Client: The site on this sulfotransferase family protein mixes exposed hydrophobic side chains with several arginines. How can a 75-residue minibinder cover the greasy surface while satisfying the charges around it?

The target is: MTGGEPARYFFCHLQKTGGTAMFQRLREHFGRDGVYPQPDDQFTIEGVLDVDHVVRRFAEERDRIRVVTGHFPLCTVDLLGVPFTCFTVLRDPVERTLSFLRHQARTIDAPLAEIYEDPMRFDALIHNHMVKMLSLTADEMTHGAVTKVDFGPEHLERARRNLRERIEVFGLQENLDEFCEELERRYGWDLGDPRFANRNFGEYEVDASLRRRIADDNALDVELYEFARALRAERRR

The starting binder is: MSFEEKAKFLTKRLIRYLKNSVEDYEEQKKKSPNPEEIQEQFVIDIWLHIMEFLYGQKQATKEFLEENGLEFNDN

Predicted structure:
Amino acid sequence: MTGGEPARYFFCHLQKTGGTAMFQRLREHFGRDGVYPQPDDQFTIEGVLDVDHVVRRFAEERDRIRVVTGHFPLCTVDLLGVPFTCFTVLRDPVERTLSFLRHQARTIDAPLAEIYEDPMRFDALIHNHMVKMLSLTADEMTHGAVTKVDFGPEHLERARRNLRERIEVFGLQENLDEFCEELERRYGWDLGDPRFANRNFGEYEVDASLRRRIADDNALDVELYEFARALRAERRR
Amino acid sequence: MSFEEKAKFLTKRLIRYLKNSVEDYEEQKKKSPNPEEIQEQFVIDIWLHIMEFLYGQKQATKEFLEENGLEFNDN
């Protein structure tokens, strides 16, 4: 069954780390039907968040799908039934969270701190999101990316191990163009012209107390990000 | 706030936020050189508004039951 299979890739798309631009560039190289979500699955909640749906769709479309991406925890790849080369992009967790809050504030008429304090949003997409996405096991994953987790040290250790051992290559949002060039060299992809806007992190005028709260509440993501920076620097020496 | 008042508030807020998201999506489509870039985020925004509503309704139900001497079983 796996003999003669094409190389396939899993992009673990962490919220607000630059992955939307990555998705579009992957589609340019692999074609629109070569990348999950395919067009029919882009505009539905099931297509973008439901793990059972992506597993089912991949089984139906495996001859066409070369890349699976979306907001699916890394362990989703273990449910797809064939080997995948995994990659991801991480971001400073305070900046990732502020990006999320600012996006939500476009449609929610409330201050950023109030949006941040919403327990549903906090549990689903804010709280140690990168550690969650890289550490969840299939048994723990009750609601895909929006699974509520009672975090412990084991989640951080698992995320670190997976980043070192299961993620073939990863980038940092602050260096996304450089990462895309690395992907092109490594895999022979043509990802087209850069689409990543330079973000000026100093332009966000946010109360220092909110920044501190975010860092304190998401300390495992802070530790993971520092680990990722050190690991990437080590590998690029 | 009574249970009925809370339910009405949550419903009106959901409708407002869904409308805001549709309007924002249509505006961003006009600005984007590649409109497909915003489709995933729009779907997630809609999901978040729905989940916020459901979470609020669950809390209102719990409060109502407890006020009337009944247990709320959150399985």
């Amino acid at each position: 069954m796996t003999g003669g299979e094409p190389a396939r890739y899993f992009f673990c798309h962490l919220q607000k780390t630059g992955g939307t631009a990555m998705f579009q560039r992957l589609r340019e190289h692999f074609g629109r039907d070569g990348v999950y979500p395919q067009p029919d699955d882009q505009f539905t909640i099931e297509g973008v968040l439901d793990v059972d749906h992506v597993v089912r769709r991949f089984a139906e479309e495996r001859d066409r799908i070369r890349v699976v991406t979306g907001h699916f925890p890394l362990c989703t790849v273990d449910l797809l039934g064939v080997p995948f080369t995994c990659f991801t992009v991480l971001r400073d967790p305070v900046e990732r969270t502020l990006s999320f809050l600012r996006h939500q504030a476009r449609t929610i008429d409330a201050p950023l701190a109030e949006i941040y304090e919403d327990p549903m949003r906090f549990d689903a997409l804010i709280h140690n999101h990168m550690v969650k996405m890289l550490s969840l096991t299939a048994d723990e994953m009750t609601h895909g990316a929006v699974t509520k987790v009672d975090f412990g040290p084991e989640h951080l250790e698992r995320a670190r191990r997976n980043l070192r051992e299961r993620i073939e290559v990863f980038g940092l949002q602050e260096n996304l163009d450089e990462f895309c060039e690395e992907l092109e060299r490594r895999y022979g992809w043509d990802l087209g012209d850069p689409r990543f806007a330079n973000r000026n992190f100093g332009e966000y005028e946010v109360d220092a107390s909110l920044r501190r709260r975010i860092a304190d509440d998401n300390a495992l993501d802070v530790e993971l990000y520092e680990f990722a920076r050190a690991l990437r620097a080590e590998r690029r020496r | 706030m009574s249970f009925e008042e809370k339910a009405k508030f949550l419903t009106k807020r959901l409708i407002r936020y869904l409308k805001n998201s549709v309007e924002d999506y249509e505006e961003q489509k006009k600005k984007s050189p590649n409109p497909e870039e915003i489709q995933e985020q729009f779907v997630i925004d809609i999901w978040l508004h729905i989940m916020e509503f459901l979470y609020g309704q669950k809390q209102a139900t719990k409060e109502f039951l407890e006020e009337n001497g009944l247990e709320f079983n959150d399985n």

Consultant: It has to match both shape and polarity. Every structure and binding effect we discuss is computed, not measured. Each round edits the reference, meaning the best binder so far, and is compared with it.

Client: What does E40→R do to the starting binder?

Consultant: Predicted binding is much weaker. E40, on the binder's second helix, rests against target V48, and the variant has no reliable pose. A longer, oppositely charged side chain may be hard to accommodate in this background.

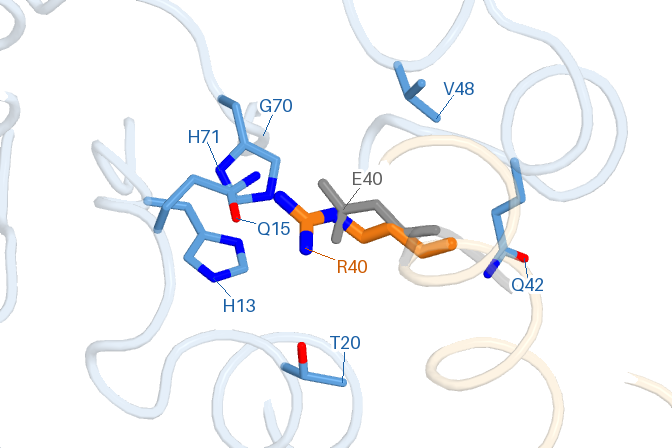
E40→R is overlaid on the reference pose near target H13, Q42 and V48, with the old side chain gray, the new orange and target residues blue. Dashes in these pictures mark polar contacts in a single prediction; a bond that most other predictions lack is treated as absent in the text.

Client: And Q28→N + N34→I?

Consultant: The pair is predicted to be very damaging. In the reference, first-helix Q28 touches target R106, and loop residue N34 hydrogen-bonds to target Q24. Isoleucine's side chain cannot make that bond, but with no dependable pose and two edits, the cause stays uncertain.

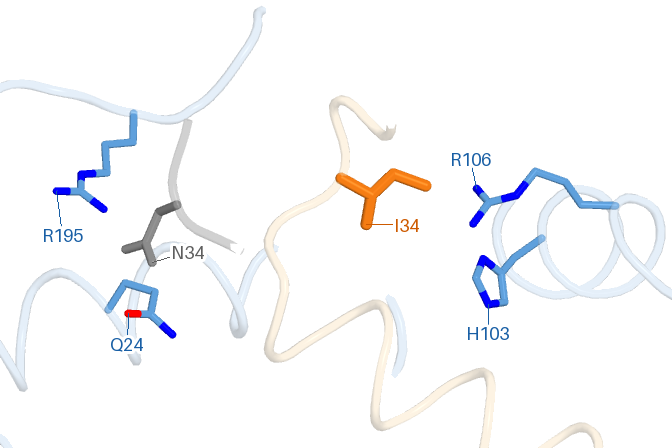
N34→I is overlaid on the reference pose near target Q24, H103 and R106.

Client: What about Q28→P alone?

Consultant: It greatly weakens predicted binding, leaving the binder's placement unclear. Proline lacks a backbone amide hydrogen, so it may distort the first helix where glutamine meets target R106.

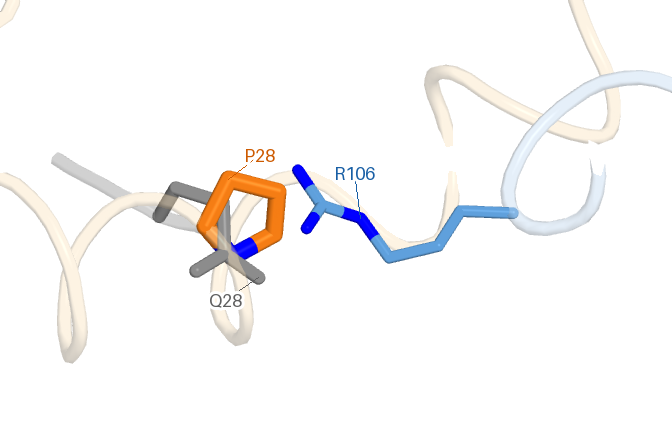
Q28→P is superimposed on the reference pose beside target R106.

Client: How does L48→N fare?

Consultant: Predicted binding is far weaker. L48, on the second helix, nestles among target F100, M120, R121 and L125. No convincing pose emerges with asparagine, whose polar amide probably suits this largely hydrophobic patch poorly.

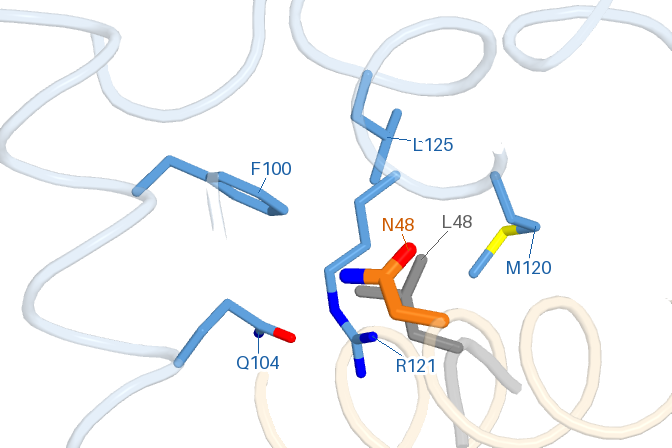
L48→N is overlaid on the reference pose among target F100, M120, R121 and L125.

Client: What happens with N20→Q + E52→V?

Consultant: This is predicted to be severely damaging. First-helix N20 hydrogen-bonds to the backbone of target T107. Second-helix E52 forms a salt bridge with target R121, though it also lies near the target's negative D118. The variant cannot be placed reliably, and disturbing either bond could be responsible.

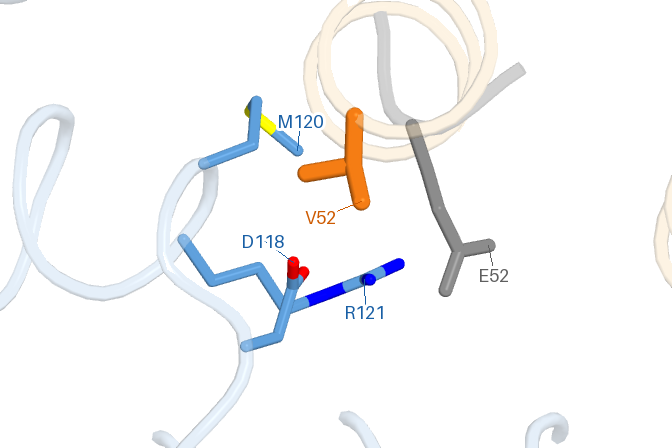
E52→V is laid onto the reference pose near target D118, M120 and R121.

Client: And E40→R + E52→S?

Consultant: Predicted binding is stronger, and both edits enter the reference. Position 40 trades contact with target V48 for packing against target F23 and a hydrogen bond to target H13. S52 gives up the salt bridge but hydrogen-bonds to target D118, plausibly relieving repulsion. Binder E36 also gains contact with target F23, while binder N34 loses its bond to target Q24 and binder L48 its contact with target M120.

Since E40→R alone is predicted to be very damaging, serine makes the difference when arginine is present. Whether serine helps alone is untested.

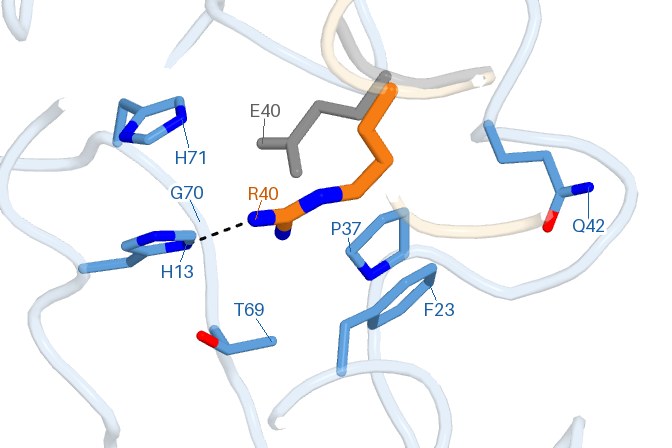
E40→R is shown with target H13, F23 and Q42.

Client: From that reference, what does E36→K + H49→F do?

Consultant: It makes predicted binding much weaker, with no trustworthy pose. Both positions lie on the second helix. E36 forms salt bridges with target R27 and R32, while H49 touches target I108 and hydrogen-bonds to target R121. Lysine may repel the arginine pair, and phenylalanine cannot keep that hydrogen bond, so either edit could contribute.

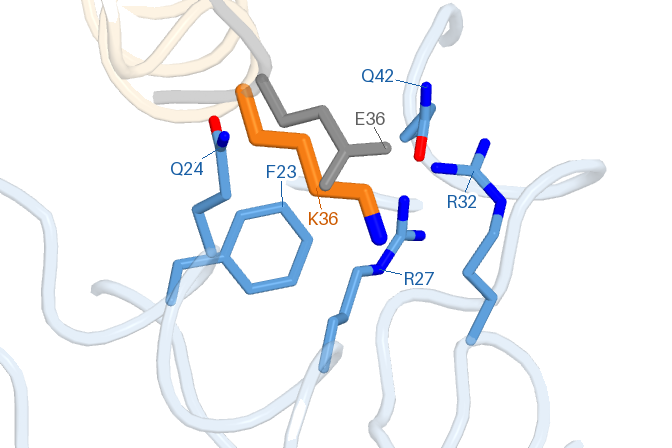
E36→K is overlaid on the reference pose near target F23, R27 and R32.

Client: What about L48→D?

Consultant: Aspartate is predicted to be highly damaging. The reference's leucine contacts target F100, R121 and L125, whereas the variant has no clear placement. As with asparagine, burying a polar group probably costs too much, even with an arginine nearby.

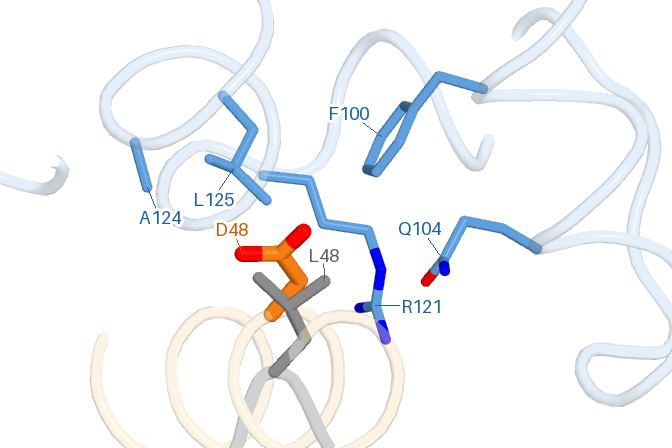
L48→D is superimposed on the reference pose among target F100, R121 and L125.

Client: How does D24→E turn out?

Consultant: Predicted binding is far weaker. This first-helix position still touches target R106 and T107, but its salt bridge to R106 disappears. Hydrogen bonds from binder Q39 and R40 to target Q42 and H13 also go. The extra methylene may misplace the carboxylate, suggesting that reach matters as well as charge.

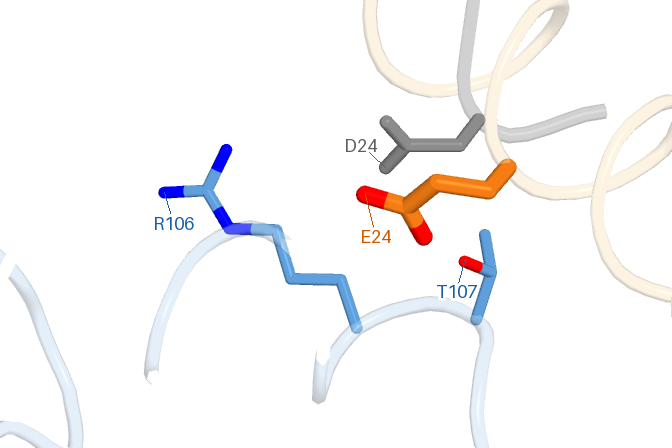
D24→E is shown beside target R106 and T107.

Client: And E36→H?

Consultant: That edit is predicted to be very damaging. Histidine retains contact with target F23 and the backbone hydrogen bond to target Q24, but loses the salt bridges to target R27 and R32. Binder W47 and H49 also lose some packing. The missing negative charge is the likeliest explanation.

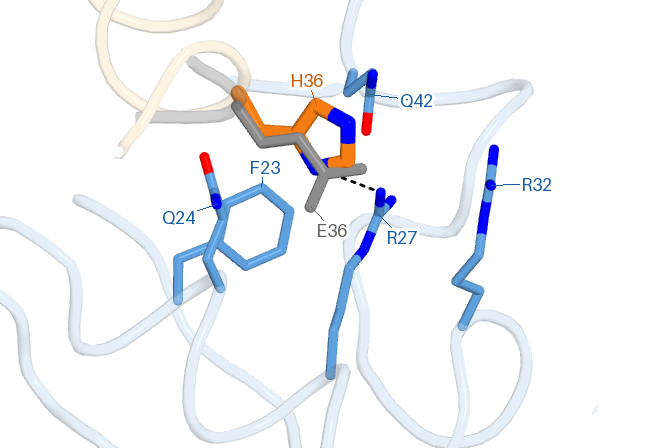
E36→H is shown with target F23, Q24, R27 and R32.

Client: What comes of L48→D + S52→I?

Consultant: Much weaker predicted binding, and a shifted pose. Of leucine's partners, D48 keeps only target L125. I52 lies against target M120, R121 and L125 but forfeits the hydrogen bond to target D118. Even a new salt bridge from binder R13 to that aspartate apparently fails to compensate. L48→D is already predicted to be very damaging alone, so isoleucine's own effect is unclear.

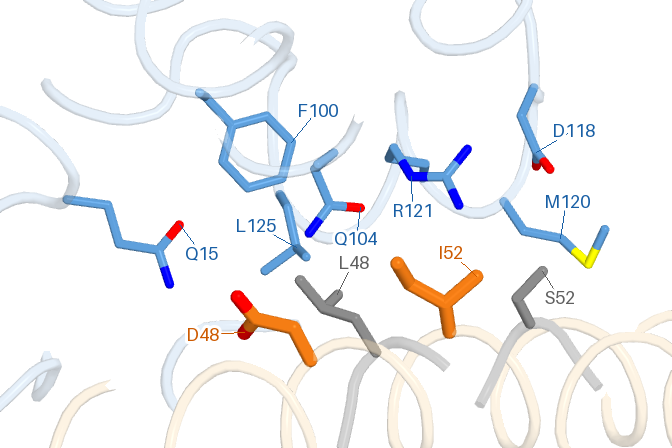
L48→D + S52→I is shown among target F100, D118, M120, R121 and L125.

Client: What does D45→F do?

Consultant: It is predicted to be severely damaging. D45, on the second helix, hydrogen-bonds to target H103 and Q104. Phenylalanine adds bulk and cannot replace those bonds, which may explain why no reliable pose appears.

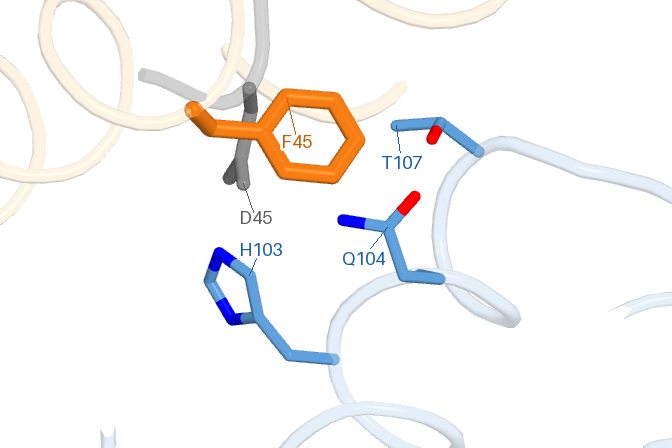
D45→F is shown near target H103, Q104 and T107.

Client: And N20→Q + S52→W?

Consultant: Together they leave predicted binding far weaker and the pose uncertain. Glutamine may overreach the backbone of target T107, while tryptophan may crowd the spot where serine bonds to target D118. Both rounds containing N20→Q fare badly, but neither isolates it.

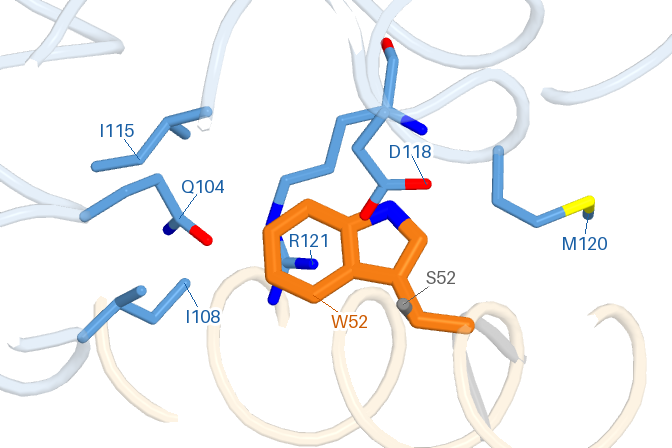
S52→W is laid onto the reference pose near target D118, M120 and R121.

Client: How about D24→N + E36→H?

Consultant: The combination is predicted to be highly damaging. It removes the charges that pair with target R106, R27 and R32. There is no dependable pose to inspect, and since E36→H alone does comparable predicted harm, asparagine's share is unknown.

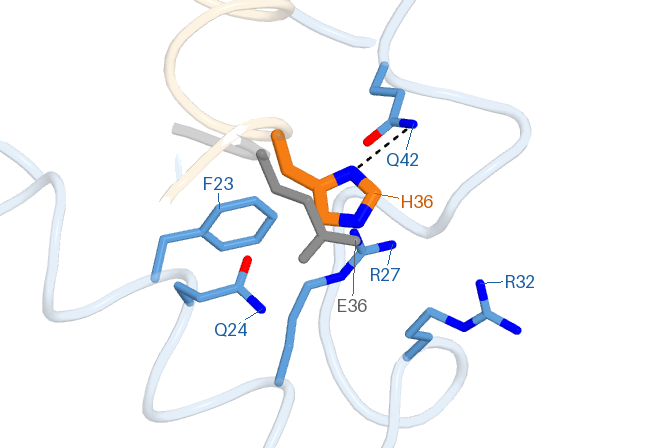
E36→H is shown near target Q24, R27 and R32.

Client: What happens with Y17→N?

Consultant: It is predicted to be advantageous and joins the reference. On the first helix, tyrosine leans against target I108, whereas asparagine only grazes target T107 and I108. Binder S21 gains contact with target T107, and binder E36 swaps target F23 for F43. The smaller residue may let the helix settle differently. However, binder Q39 and R40 each lose a hydrogen bond, and R40 approaches the target's positive R27, so the contacts do not clearly explain the gain.

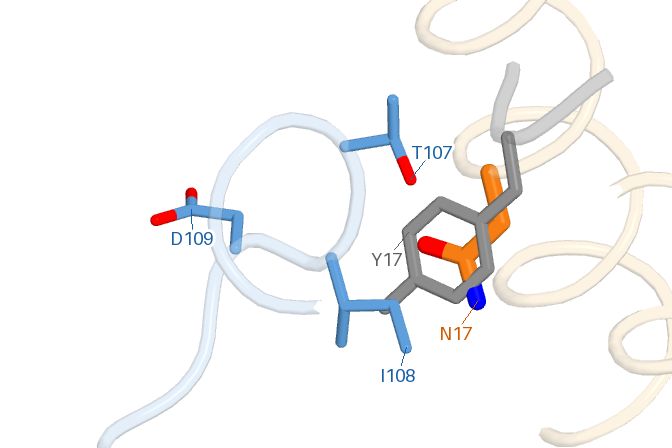
Y17→N is shown beside target T107, I108 and D109.

Client: Which design is best overall?

Consultant: The one carrying Y17→N + E40→R + E52→S, with far stronger predicted binding than the start and a confidently modelled interface.

Its sequence is: MSFEEKAKFLTKRLIRNLKNSVEDYEEQKKKSPNPEEIQRQFVIDIWLHIMSFLYGQKQATKEFLEENGLEFNDN

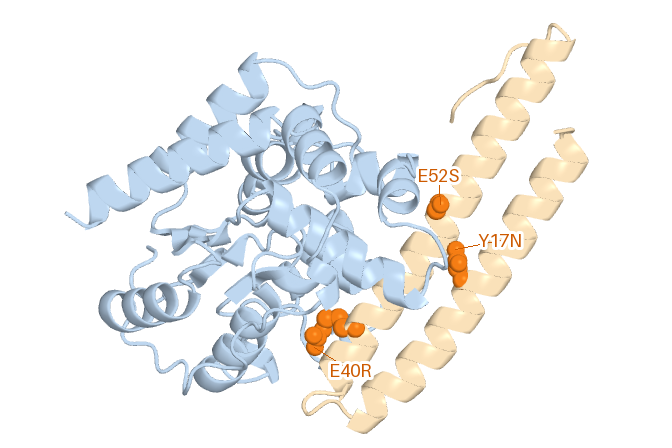
The final complex shows the target in pale blue, the binder in pale orange and the side chains from Y17→N + E40→R + E52→S as orange spheres.

Client: So what does this target want from a binder?

Consultant: The predictions favor a hydrophobic face on the second helix, with L48 against target F100 and L125. Binder V43, I44, W47, M51 and Y55 extend that face, though no round tests them.

Around it, they favor well-placed acids: binder D24 for target R106, binder E36 for target R27 and R32, and binder D45 for target H103 and Q104. They also favor small, polar S52 beside target D118, together with binder R40, and asparagine over tyrosine at binder position 17. Keeping binder N20, Q28, N34 and H49 is prudent, though that evidence comes mostly from paired edits.

In the binder, they argue against polar residues at 48, proline at 28, a bulky aromatic at 45, losing the acid at 36 and lengthening the one at 24.